A minibinder against TerD

The starting design is an 81-residue minibinder that lays two helices against TerD, a tellurium resistance protein from Serratia marcescens. All structures and effects on binding described here are computed, not measured in a laboratory.

Target sequence: MSVSLSKGGNVSLSKAAPSMKNVLVGLGWDARSTDGQDFDLDASAFLLASNGKVRGDSDFIFYNNLTSSDGSVTHTGDNRTGEGDGDDESLKIKLDAVPSEVDKIIFVVTIHDAQARRQSFGQVSGAFIRLVNDDNQTEVARYDLTEDASTETAMLFGELYRHNGEWKFRAVGQGYAGGLASVCAQYGINAS

Starting design: QFNPPGTMTFSEFLALFVRYELAQQALVSGEMSEAEFEAFKANNAENLAEVEAYELVHRIERLLKRLRRAYRFHFGRGGRE

A model of the two together, with the target as the first chain:
């Protein structure tokens, strides 16, 4: 039974799916625009240490770095198995393989070329993040970003985090100005 | 782990990727002049060609995926029935 989360809500994965070791994180949106170019959105993940920063550049998981160095997080992008539950992009996490130094994993969606296209998340509809127990293909939790009147071009959809020795998921829905580059800088990616 | 071809390491590729995105934003906002933007591109020409090539491949693959989904939805259902 899937838990429908509101912004800021959370769920314990050990309670909702007690034996889950493999999580599929599905992200989706409606790419159609009524008055301009369609949206071109990318999903990414950042593995963050307790100081809130990546340990190194390889902890930024996106279309040009598909798998974390420890193998715990993989950006699959296309659901090639044909199981289209509306996800536009997905990532897989092996919870037991996530290094103990990693305190949380955040999932960010960014609009490619947003400033030149005059696009923002306030114009995007149908945006969601969901968790699937990849061991048995059941949805565990879902957050639909339905009240975001954002002018930002990057959005933190949700996060997996450790709490008292267990994994939890939080629906976030926080926007960022400056797109992917600004998110990278905020979380410790060295652009210099 | 991504390792771009040529002379760039992953960290160098990522740094240039981010700097290029920031420069494009600055050009659109007016914080960077066209002359400054062209100088940035000229100073990084070979490495930017590599970054642009990977970006283009990603965007083409995304487009092809969307076309395959649309084809299966519209013609797979109709063609089977």
């Amino acid at each position: 039974m899937s838990v429908s989360l509101s912004k800021g809500g959370n769920v314990s994965l050990s309670k909702a799916a007690p034996s889950m070791k493999n999580v599929l994180v599905g992200l989706g949106w409606d790419a159609r625009s009524t008055d301009g170019q369609d949206f071109d959105l990318d999903a990414s993940a950042f593995l963050l240490a307790s100081n809130g920063k990546v340990r190194g550049d390889s902890d930024f998981i996106f279309y040009n770095n598909l798998t974390s160095s420890d193998g715990s997080v993989t950006h699959t992008g296309d659901n090639r198995t044909g199981e289209g539950d509306g996800d536009d992009e997905s990532l897989k996490i092996k919870l037991d393989a996530v290094p103990s130094e990693v305190d949380k994993i955040i999932f960010v969606v960014t609009i490619h070329d947003a400033q030149a296209r005059r696009q923002s998340f306030g114009q995007v509809s149908g945006a969601f993040i969901r968790l699937v127990n990849d061991d048995n293909q059941t949805e565990v939790a879902r957050y639909d970003l339905t009240e975001d009147a954002s002018t930002e071009t990057a959005m933190l959809f949700g996060e997996l985090y450790r709490h008292n020795g267990e994994w939890k998921f939080r629906a976030v829905g926080q926007g960022y100005a400056g797109g992917l580059a600004s998110v990278c800088a905020q979380y410790g990616i060295n652009a210099s | 782990q991504f390792n771009p071809p040529g002379t760039m390491t992953f960290s160098e590729f990522l740094a240039l990727f981010v700097r290029y995105e920031l420069a494009q934003q600055a050009l659109v906002s007016g914080e960077m002049s066209e002359a400054e933007f062209e100088a940035f591109k000229a100073n990084n020409a070979e490495n930017l060609a590599e970054v642009e090539a990977y970006e283009l491949v990603h965007r083409i693959e995304r487009l092809l995926k969307r076309l395959r989904r649309a084809y299966r939805f519209h013609f797979g259902r109709g063609g089977r029935e």

On the binder's first helix, F10, L14, F17 and V18 cover a largely nonpolar surface that includes target F60, F62, L180 and I189. The second helix brings R59 and K65's neighbour R62 to an acidic cluster, target D40, D42 and E89. Each mutant is made from and compared with the baseline, the best design so far.

Would you expect F10V with K65R to loosen the binder's hold?

Result: No, the predicted hold is about the same. F10 touches target D57, F62 and N65, whereas the smaller valine reaches only N65. On the second helix, R65 keeps lysine's hydrogen bond to the target's D88 backbone, adding another to G77 and a salt bridge with E89, without net benefit.

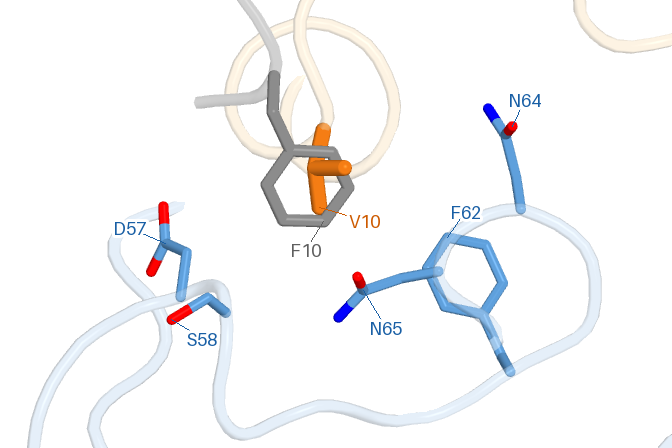
F10V beside target D57, F62 and N65, with the old side chain gray, the new one orange and target residues blue. Dashes in these pictures mark polar contacts in a single prediction; the text goes by what most predictions agree on, which may be fewer bonds.

Does the mutant carrying F10K and E21M lose or gain affinity?

Result: Neither, in the prediction. K10 gives up the ring's contacts with target D57 and F62 but hydrogen-bonds to the N64 backbone. Farther along the first helix, nonpolar M21 reaches target L180 and C184 as well as A181. Gains and losses may offset each other.

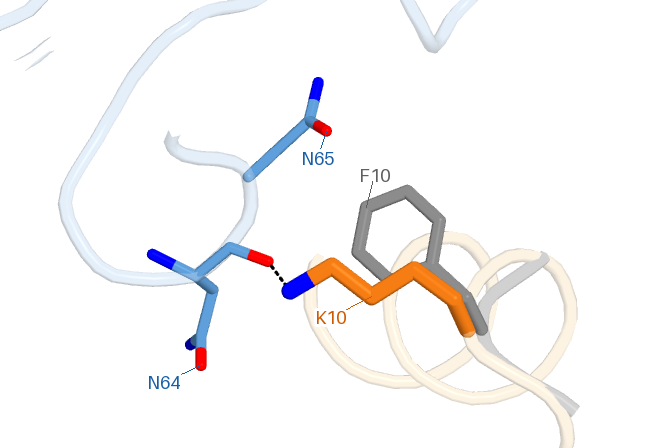
F10K near target N64 and N65, with the old binder overlaid on the new pose.

Can you tell whether Q1S with H58M tends to improve or spoil binding?

Result: It tends to spoil predicted binding. Methionine still rests against target Y63 but cannot reproduce histidine's hydrogen bond to D42, and binder R59 also loses its salt bridge there. Q1, at the binder's tip, only grazes the target, and serine makes no lasting contact. H58M is thus the likelier cause, though it is not tested alone.

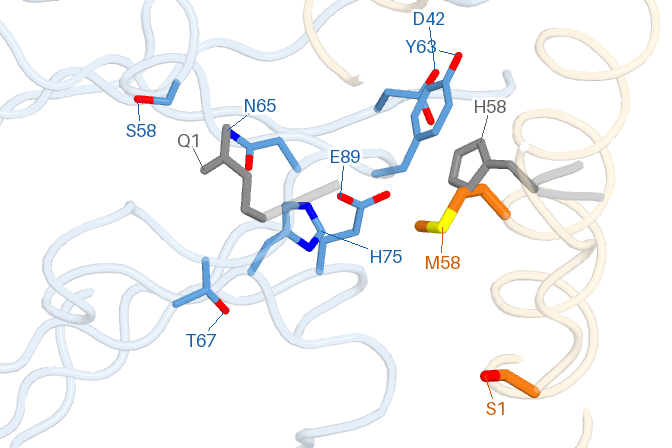
H58M and Q1S, with target residues including D42, Y63, N65 and T67.

Is R59S likely to harm binding?

Result: No, it is predicted to be about neutral. Arginine forms salt bridges with target D40 and D42 and hydrogen bonds with Y63 and H112, and serine keeps none of them. The binder shifts, bringing its R19 against target A191 and its Q25 to target S182, which may compensate.

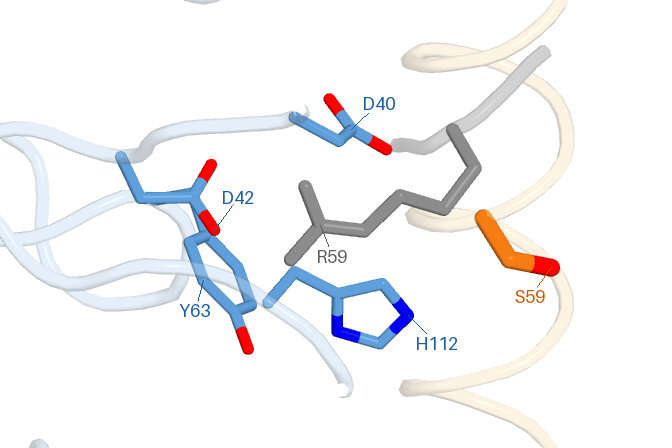
R59S beside target D40, D42, Y63 and H112.

Should F10V on its own loosen the hold?

Result: No, the modelled hold is essentially unchanged. Valine again keeps only target N65, while the binder moves and its F13 settles against target F62 and Y63. That nearby ring may make up for the missing one.

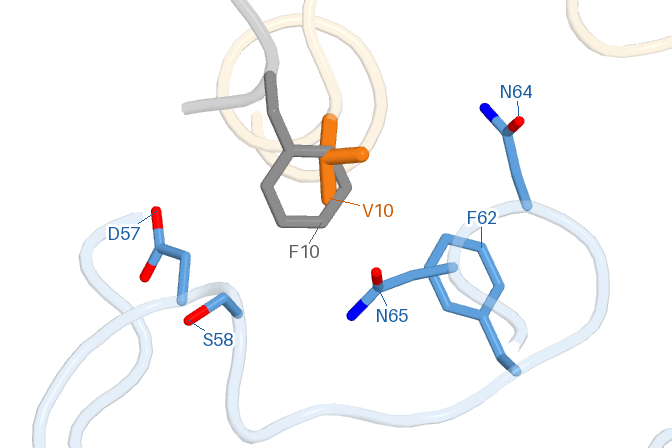
F10V with target D57, S58, F62, N64 and N65.

Is affinity lost or gained when F2S accompanies R62H?

Result: Predicted affinity is lost. R62 pairs with target D40, D42 and E89 and hydrogen-bonds to the L41 backbone. Histidine, shorter and mostly uncharged, manages only a hydrogen bond to D40. Lost charge pairing is a plausible cause, but the loop replacement F2S also removes a contact with target N64, and the binder changes position.

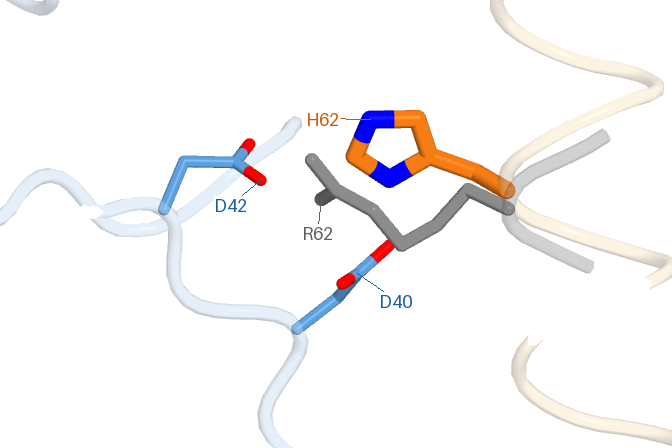
R62H near target D40 and D42, with the old binder superimposed on the new pose.

Would you say R62K improves or spoils binding?

Result: It improves predicted binding slightly. Lysine retains the positive charge, the salt bridges to target D40, D42 and E89, and the bond to the L41 backbone. The contacts do not explain its small advantage. R62K enters the baseline.

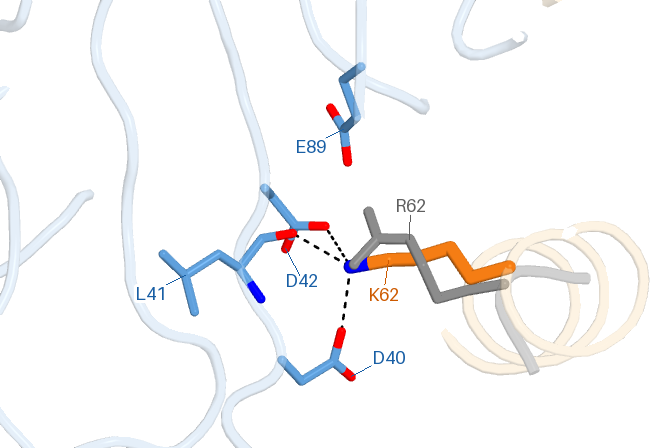
R62K among target D40, L41, D42 and E89.

Is E55T likely to be harmful?

Result: No, the computed effect is about neutral. On the second helix, glutamate hydrogen-bonds to target Y63 and H112, which the shorter threonine merely brushes. Those bonds appear dispensable, perhaps because others form, including one from binder R66 to the target's F39 backbone.

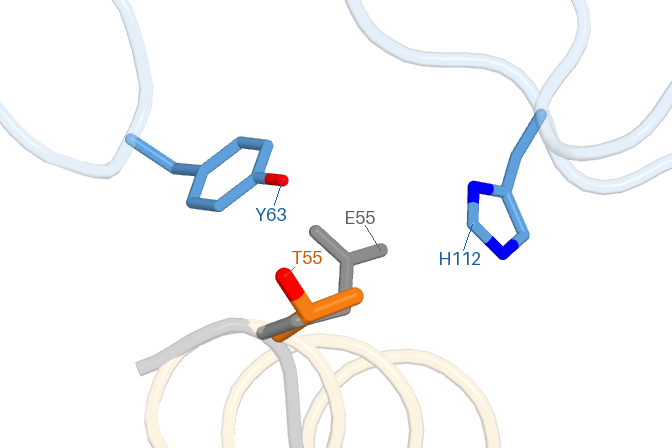
E55T next to target Y63 and H112.

Do you expect a looser hold from Q25T with K62R?

Result: No, the predicted hold stays much the same. At position 25 of the first helix, threonine trades a hydrogen bond to the target's G178 backbone for contact with Q115. The restored arginine still reaches target D40 and L41, but here forms a salt bridge only with D42. The baseline keeps K62.

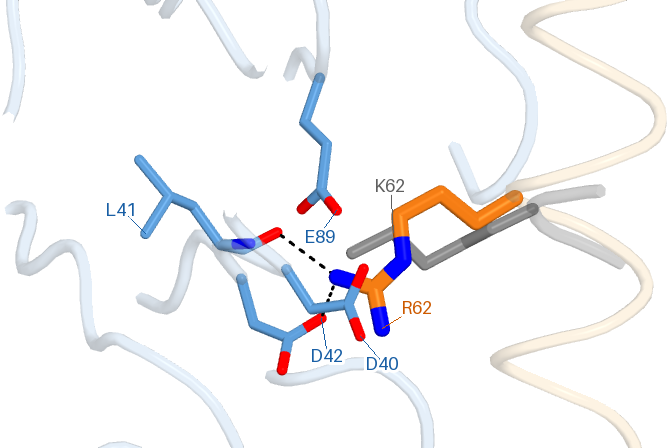
K62R facing target D40, L41, D42 and E89.

Does A15K combined with K65R lose or gain affinity?

Result: It gains predicted affinity. On the first helix, lysine extends alanine's contact with target A191 to N190. R65 exchanges a hydrogen bond to the target's G77 backbone for packing and a salt bridge with D78, a good match of charges. Either could contribute, although K65R brings no gain in its earlier pairing with F10V. Both join the baseline.

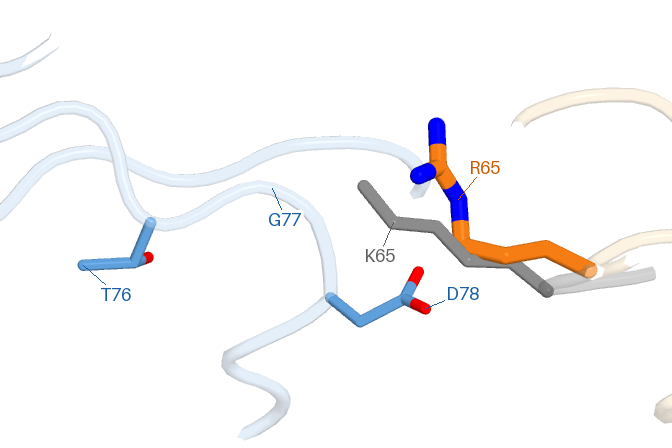
K65R alongside target T76, G77 and D78.

Do N3E and Y54W together tend to improve or spoil binding?

Result: They tend to improve it in the model. On the second helix, Y54 touches target N64, while the broader tryptophan spans Y63 and N64, even as binder E55 loses contact with target H112. Binder loop position 3 has no stable contact before or after. This suggests the larger ring helps, though it is not tested separately. Both replacements are carried forward.

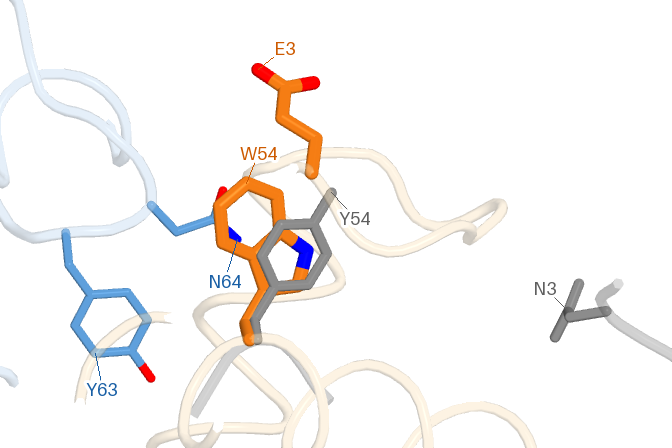
Y54W and N3E, shown with target Y63 and N64.

Is K15S with K62R likely to harm binding?

Result: Yes, the prediction is worse. Short serine only skims target N190 and A191, against which lysine rests. Arginine keeps the same partners in the acidic cluster, but binder W54 loses target Y63. Reduced packing and the slight preference for K62 may both matter.

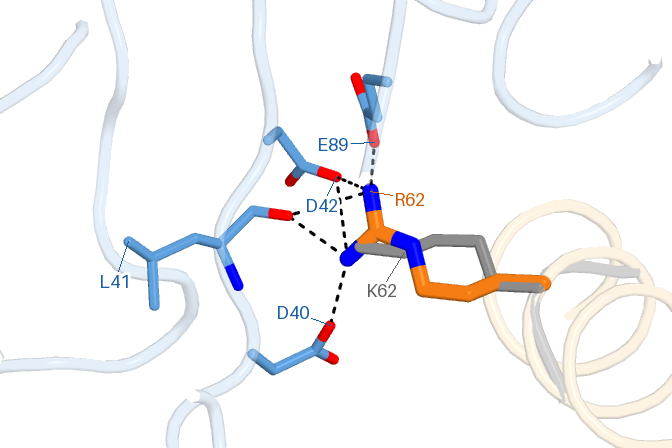
K62R set against target D40, L41, D42 and E89.

Would F10R with K15A loosen the hold?

Result: No, the computed hold is about level. R10 replaces broad aromatic packing with hydrogen bonds to target N65 and the N64 backbone. A15 loses target N190 but keeps A191. Lysine at 15 may therefore be inessential, unless R10 masks its loss.

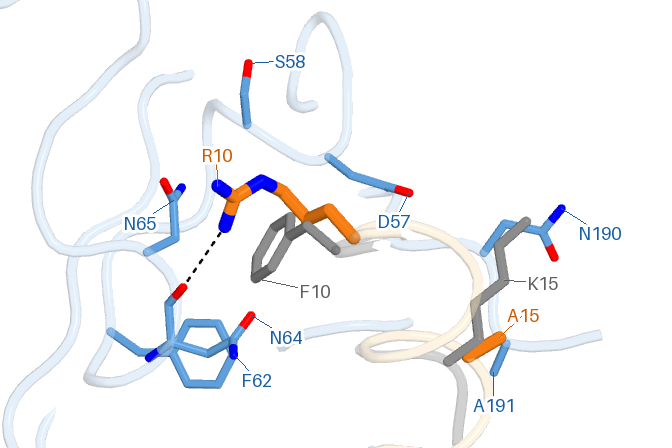
F10R and K15A, with target residues including F62, N64, N65, N190 and A191.

Does L14V lose or gain affinity against the baseline?

Result: Neither is predicted. Valine keeps target F60 and I189 and touches F62 in place of D57, which now forms a salt bridge with binder K15. A smaller hydrophobic side chain seems sufficient here, and the baseline stands.

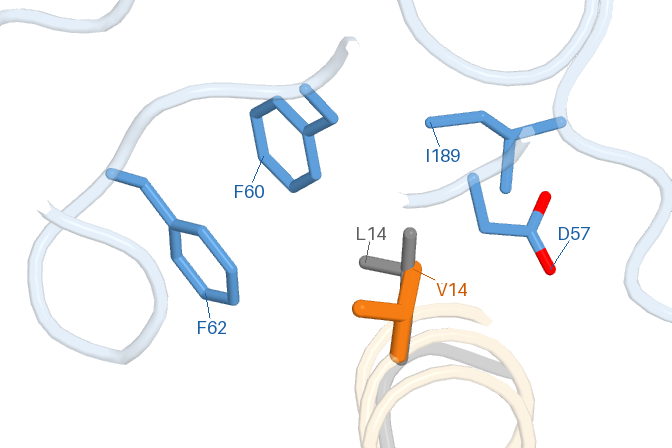
L14V amid target D57, F60, F62 and I189.

The best design overall carries N3E, A15K, Y54W, R62K and K65R. Its predicted binding is far better than the starting design's, with moderate confidence in the modelled interface.

Final design: QFEPPGTMTFSEFLKLFVRYELAQQALVSGEMSEAEFEAFKANNAENLAEVEAWELVHRIEKLLRRLRRAYRFHFGRGGRE

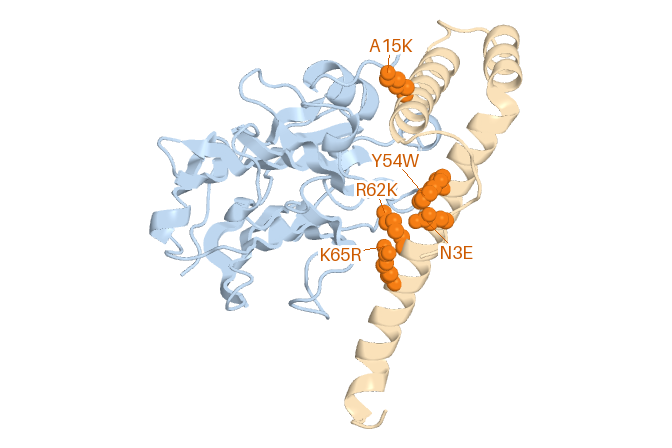
The final complex, with the target pale blue, the binder pale orange and side chains that differ from the start as orange spheres.

What does TerD want from a binder? The favored models place hydrophobic side chains at binder positions 13, 14, 17 and 18, over the surface around target F60, F62, L180 and C184. On the second helix, the predictions favor a positive charge at 62, lysine slightly ahead of arginine, facing target D40, D42 and E89. With support only from paired replacements, they also favor H58 bonding to target D42, a broad ring at 54 over target Y63 and N64, R65 near target D78, and K15 near target N190.

Binder positions 10, 55 and 59 tolerate the replacements tried, despite their contacts. The predictions argue against combinations that remove the charge at 62 or the hydrogen bond at 58, and against serine at 15 paired with arginine at 62.